Mutations in a nanobody designed against a DUF1801 domain-containing protein

The target was a DUF1801 domain-containing protein, or possibly one domain of it, from a Candidatus Poseidoniales archaeon: MVGRSPDCATVERMVHADRRPRRVMANLKKVQSGESIDEWMDRIPQPQQASLRWLRSLLHGVEGLHETVKWAHPCYAYNGLDLFSLTWSKGHVNLQLWKGIHLENPFGVVEGTGKEARHIKVKNGQPRPEEAVITAIGSTVAMVDSGEA

The starting binder was a nanobody (VHH) of 124 residues: QVQLVESGGSLVQPGGSLRLSCAASGRTSQIIAIGWFRQAPGKEREFVAAIRLKSGTTNYADSAKGRFTLSRDNTKNTVYLQMNSLKPDDTAVYYCAASPLRIKGLDEIFFLYWGQGTQVTVSS

Predicted starting complex, target first:
Amino acid sequence: MVGRSPDCATVERMVHADRRPRRVMANLKKVQSGESIDEWMDRIPQPQQASLRWLRSLLHGVEGLHETVKWAHPCYAYNGLDLFSLTWSKGHVNLQLWKGIHLENPFGVVEGTGKEARHIKVKNGQPRPEEAVITAIGSTVAMVDSGEA
Amino acid sequence: QVQLVESGGSLVQPGGSLRLSCAASGRTSQIIAIGWFRQAPGKEREFVAAIRLKSGTTNYADSAKGRFTLSRDNTKNTVYLQMNSLKPDDTAVYYCAASPLRIKGLDEIFFLYWGQGTQVTVSS
Repeated sequence: MVGRSPDCATVERMVHADRRPRRVMANLKKVQSGESIDEWMDRIPQPQQASLRWLRSLLHGVEGLHETVKWAHPCYAYNGLDLFSLTWSKGHVNLQLWKGIHLENPFGVVEGTGKEARHIKVKNGQPRPEEAVITAIGSTVAMVDSGEA
Repeated sequence: QVQLVESGGSLVQPGGSLRLSCAASGRTSQIIAIGWFRQAPGKEREFVAAIRLKSGTTNYADSAKGRFTLSRDNTKNTVYLQMNSLKPDDTAVYYCAASPLRIKGLDEIFFLYWGQGTQVTVSS
């Protein structure tokens, strides 16, 4: 029906066809509703996936950390306190340090200007800041154990 | 930064004993655990044993259980590995390593600081 003007039926068809959703585009960096952390990890592009798997392996190795999804990201709690999370972007991944203001920064890679939160970037194509990451994780847990956080 | 120095490696006969020492220096307040790893010729480095410095809690590889004992000096910053009933298969370079993490795993990726190693040879 070439040239037929849109009418109520065409508007519904346009709404139907053009409303093929102007998608509520899920932020693909976030864990989706019903998605596990494993499923989220599996769909992340390289090299970010490898960097996140490395960070996750370190966090999984720490006694007393509990992994959950909070605020649509992997979150790691110790004694009921949320201490770390994992996020990623196009050029890097982050270890989020929710008590990071209290950390020494001996390697100069702890960044951020929030009230308490800091982060360490693991940049695509660059050496991993292994010593800084491990030190930050250890210092954060030690701080909670001593009652300073 | 932390420095670790191993000592006590020697040649011993099968069935003999050795005591290895690991002395830590530098910013040792950040060390939570000290462990021992070993690398035999042509093999991957493997975990032997670890001790948490505050609690004294120990973990041993299956190959070490019943024969090796970790302890620490009351003055701190020195850890000992007592190795008894030594076998030729125990021949290796033994490395001391330290972690600022409270670790439930025994993987070397959790150990940040490493000594240069001490040679243990079990042979007649």

Residues are numbered sequentially along each chain, not by an antibody scheme. All structures and effects on binding described here were predicted computationally, not measured in a laboratory.

The site on the target combined helical residues, including the hydrophobic L58 and I134 and the acidic E131 and D145, with Y78 on a strand and V62 and E63 in a loop. The starting nanobody approached it mostly through CDR3, between P100 and L112, while R52 of CDR2 formed a salt bridge with target E63. Each mutant was made from the best design so far and compared with it. All mutations were in the binder.

1. Q30S/F110S gave a predicted loss. In the starting design, Q30 of CDR1 only grazed target T135, whereas the ring of F110 in CDR3 rested against target L58 and G61. The mutant could not be placed reliably on the target, so its contacts were unknown. A small, polar serine would leave that surface uncovered, which made F110S the likelier cause, although the two mutations were not separated. Neither was kept.

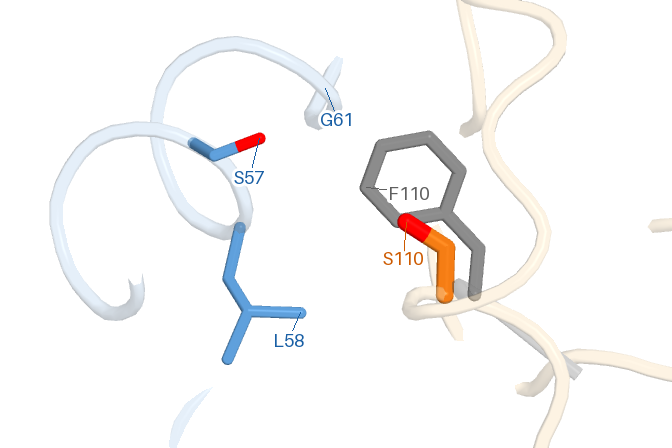
F110S beside target S57, L58 and G61, with the old side chain in gray, the new one in orange and target residues in blue. Here and below, any dashes link polar atoms that lie close in one sampled model; only those that persist from model to model count as bonds in the text.

2. For R102P/L112W, the predicted effect was strongly negative. R102 of CDR3 had paired its backbone with that of target E63, hydrogen-bonded to Y78 and formed a salt bridge with D145. Binder L112 had lain against target E131 and I134. No dependable binding geometry emerged for the mutant. Proline lacks both the charge of arginine and a backbone NH, and tryptophan may have been too bulky, so either mutation could have been responsible.

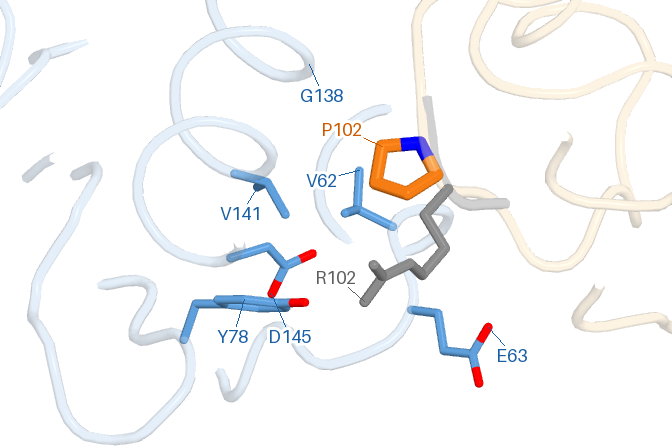
R102P with nearby target residues, including E63, Y78 and D145.

3. R102G/I103K also produced a predicted loss, and the position of the nanobody was again uncertain. Glycine removed the side chain that had reached target Y78 and D145 and probably made CDR3 more flexible. The neighboring I103 had made only marginal contact with target G61. Losing the arginine was the simpler explanation, but the added lysine could not be excluded.

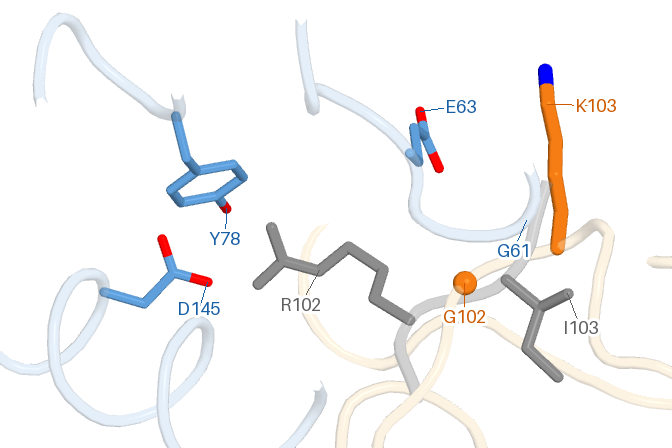
R102G/I103K in the vicinity of target G61, E63, Y78 and D145.

4. L101Y alone caused a large predicted loss. L101 of CDR3 had sat among target V62, I134 and I137, an aliphatic patch chemically well suited to leucine. With tyrosine, the model found no convincing arrangement of the complex. The likely inference was that this patch had too little room for a rigid ring with a polar tip. The starting design remained the best so far.

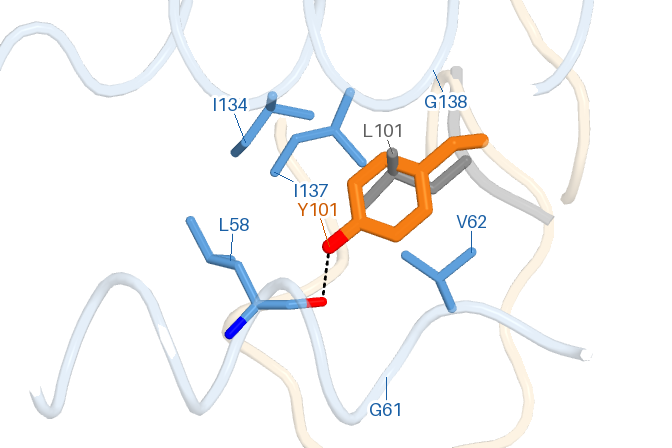
L101Y and the surrounding target residues, among them V62, I134 and I137.

5. With L112I, the predicted effect was essentially neutral. Isoleucine touched target E131 and I134, just as leucine had. The two side chains have the same size and similar hydrophobicity, and this part of the interface appeared indifferent to where the branch lay. L112 was retained.

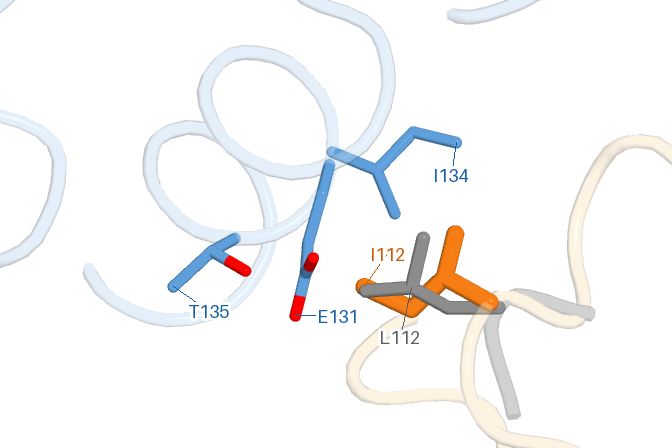
L112I next to target E131, I134 and T135.

6. L101V yielded a predicted gain. Valine preserved the contacts with target V62 and I134 but touched G138 in place of I137. Next to it, binder R102 lost its nonpolar contact with target E63. Since glycine has no side chain, a short, branched residue may have settled closer to the helix at G138. A preference for a compact residue would also account for the result with tyrosine. This mutant became the best design so far.

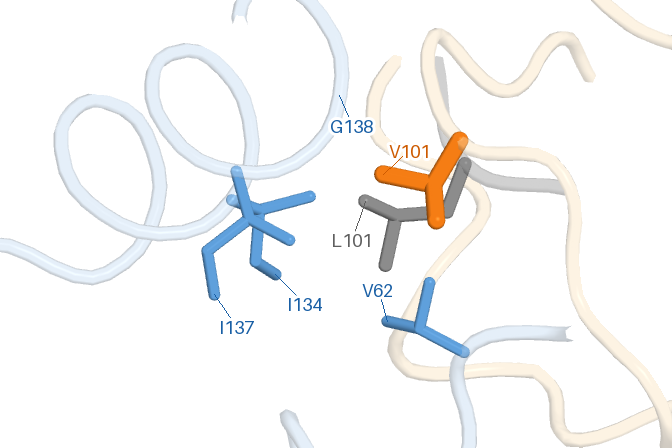
L101V among target V62, I134, I137 and G138.

7. The predicted effect of F110A was strongly negative. Alanine removed the ring that had covered target L58 and G61, and the nanobody no longer had a well-defined position. As a single mutation, this showed that the model depended on the F110 side chain, and it supported the reading of mutant 1. A methyl group was presumably too small to cover the leucine and the exposed backbone at the glycine. F110 stayed in place.

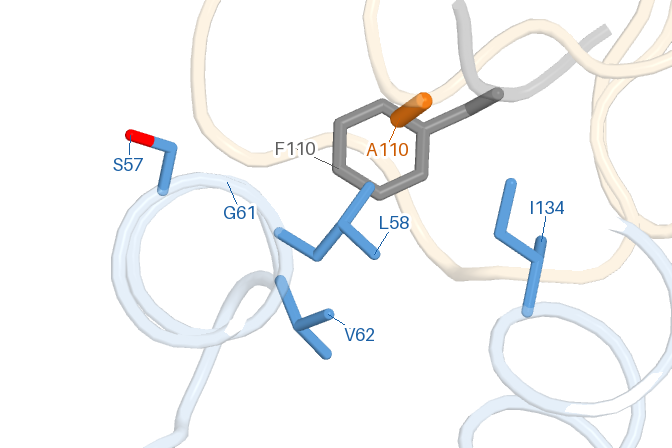
F110A with target S57, L58, G61, V62 and I134.

8. R102H/I109Y resulted in a predicted loss. H102 kept the backbone pairing with target E63, but not the hydrogen bond to Y78 or the salt bridges that arginine by then made with both E63 and D145. In contrast, Y109 extended the L58 contact of isoleucine to target E130 and I134 and hydrogen-bonded to W54 and E130. Binder V101 also shifted from target V62 to I137. The new tyrosine contacts apparently did not compensate for a shorter, mostly uncharged residue at 102, although I109Y was not assessed alone. Both mutations were discarded.

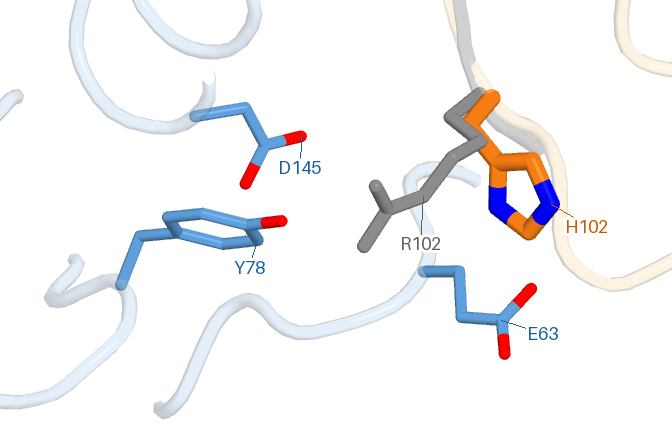
R102H near target E63, Y78 and D145.

9. A large predicted loss followed P100Q/V101I. Both CDR3 residues had touched target I134, and V101 had also reached V62 and G138. The mutant gave no trustworthy model of the interface. Glutamine replaced a rigid, nonpolar ring with a flexible, polar chain, while isoleucine added bulk where shortening had helped. Either could have disturbed the fit around I134, and neither was carried forward.

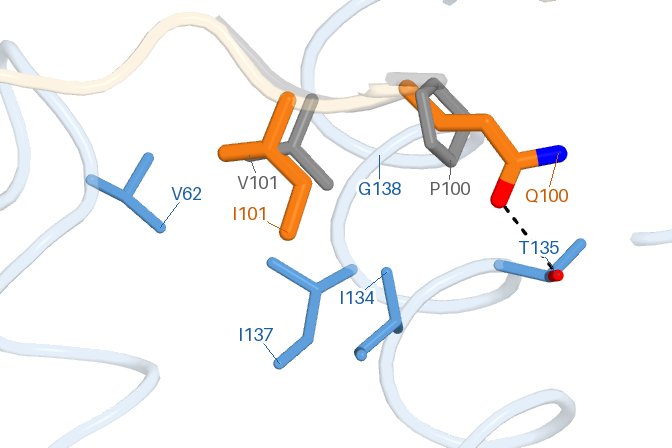
P100Q/V101I facing target V62, I134, T135, I137 and G138.

10. For V101L/G105P, the predicted effect was again strongly negative. The restored leucine resumed its original contacts with target V62, I134 and I137 and gave up G138. G105 of CDR3 had brushed target G61, whereas proline made no consistent contact, and binder K104 lost its contact with target V62. Undoing mutant 6 presumably explained part of the loss. Proline may have added to it by restricting a bend in the loop that glycine had allowed.

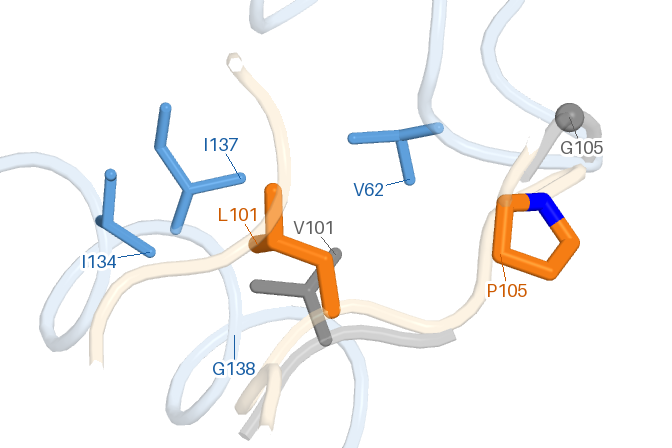
V101L/G105P with target V62, I134, I137 and G138.

11. I103L/K104L led to a large predicted loss. Binder I103 had only skirted target G61, V62 and E63, but K104 had lain along all three and formed hydrogen bonds to the backbone of H60 and G61. The placement of the mutant was too uncertain to read its contacts. Leucine can still pair through its backbone, but it lacks the reach and the amino group of lysine. This pointed to K104L, without ruling out I103L.

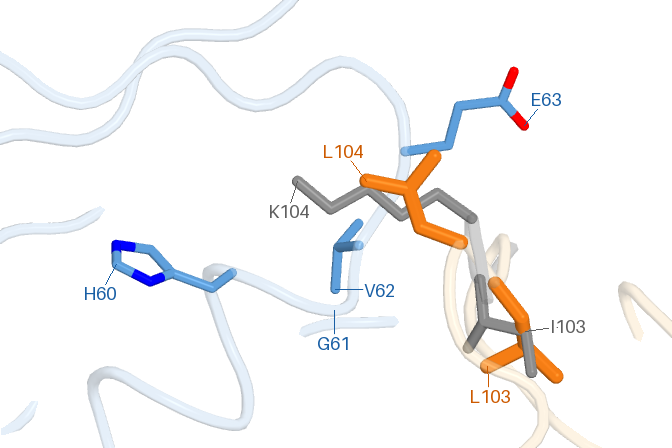
I103L/K104L alongside target H60, G61, V62 and E63.

12. I109V/F110Y had a positive predicted effect. V109 touched target L58, as isoleucine had. Y110 preserved the ring contacts with L58 and G61 and added hydrogen bonds to the target backbone at S57, L58 and G61. Tyrosine thus supplied the cover that serine and alanine could not, together with a hydroxyl able to engage backbone groups. This was a plausible source of the gain, although the share of I109V was unknown. Both mutations joined V101 in the best design so far.

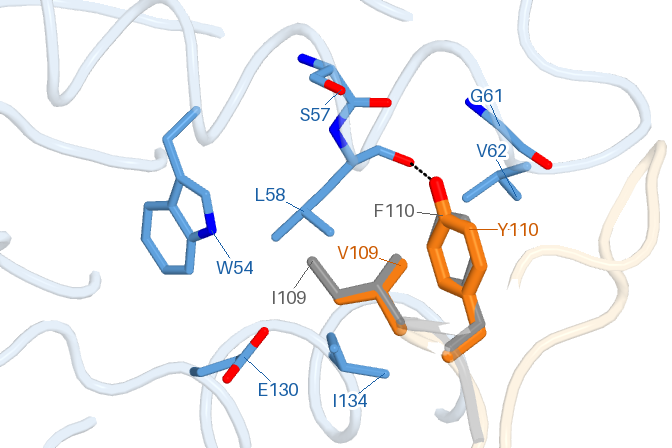
I109V/F110Y with neighboring target residues, including S57, L58 and G61.

13. R52K/R102V brought a large predicted loss. K52 in CDR2 maintained the salt bridge with target E63. V102 still touched E63 and paired with its backbone, but the salt bridges to E63 and D145 and the hydrogen bond to Y78 disappeared. The contacts therefore implicated R102V more than R52K. As in mutant 8, backbone pairing seemed insufficient without a long, positively charged side chain. Both arginines were retained.

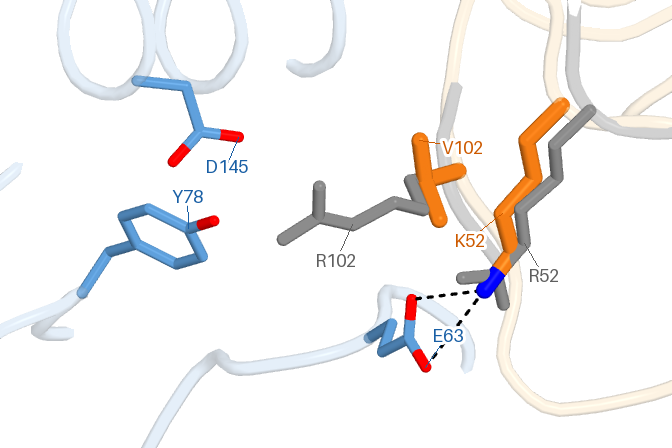
R52K/R102V near target E63, Y78 and D145.

14. The predicted effect of Q30H/R52N was strongly negative. Q30 had at this stage made only a faint contact with target E104, and H30 had no persistent partner. N52, shorter than arginine and uncharged, lost the salt bridge with target E63 and formed nothing stable in its place. That missing charge pair was the more evident explanation, though the mutations were tested only together. Neither was adopted.

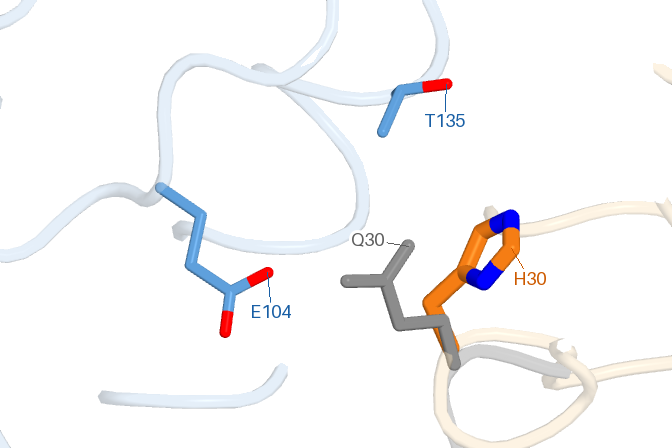
Q30H with target E104 and T135.

15. I32V/S99T gave a predicted gain. Neither position 32 in CDR1 nor position 99 in CDR3 was in lasting contact with the target, before or after mutation, so the contacts did not explain the result. An indirect effect on loop shape was possible, since T99 immediately preceded the contacting residues P100, V101 and R102. Both mutations were kept.

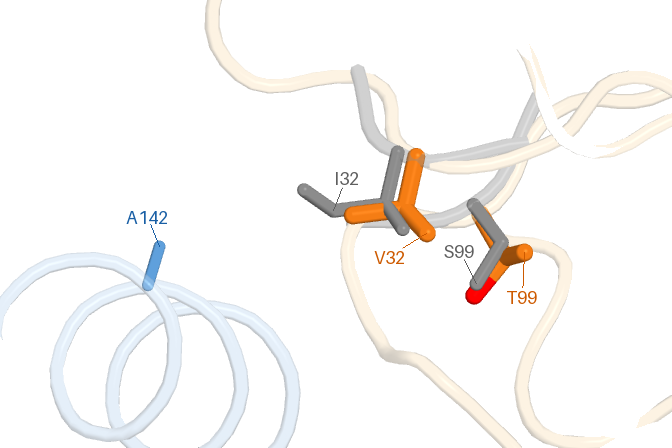
I32V/S99T, shown with target A142.

Mutant 15 was the best design overall. It carried I32V/S99T/L101V/I109V/F110Y and showed a large predicted gain over the starting design. Its interface was modelled with confidence and also included a salt bridge between R27 of CDR1 and target E104.

The final sequence was: QVQLVESGGSLVQPGGSLRLSCAASGRTSQIVAIGWFRQAPGKEREFVAAIRLKSGTTNYADSAKGRFTLSRDNTKNTVYLQMNSLKPDDTAVYYCAATPVRIKGLDEVYFLYWGQGTQVTVSS

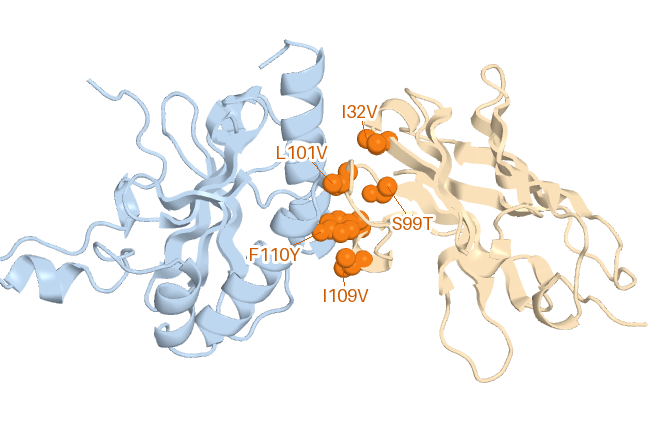
The final complex, with the target in pale blue, the binder in pale orange and the side chains that differ from the start as orange spheres.

Taken together, the predictions favored a binder that covered the hydrophobic residues of the target with closely fitting side chains and met its acidic residues with positive charge. Against target V62 and I134, binder position 101 did best with a compact valine, next to proline at 100. Over target L58 and G61, position 110 favored an aromatic ring, with tyrosine also bonding to the backbone. Aliphatic residues served at 109, against L58, and at 112, against E131 and I134, where leucine and isoleucine were interchangeable.

On the polar side, the predictions favored arginine at binder position 102 to span target E63, Y78 and D145, arginine at 52 to pair with E63, and lysine at 104 along the H60 to E63 stretch. Every mutant that replaced one of these showed a predicted loss, though always with a second mutation present. The clearest things to avoid were a bulky ring at 101 and a small side chain at 110. Less directly, the predictions also argued against removing those positive charges and against introducing proline at 102 or 105.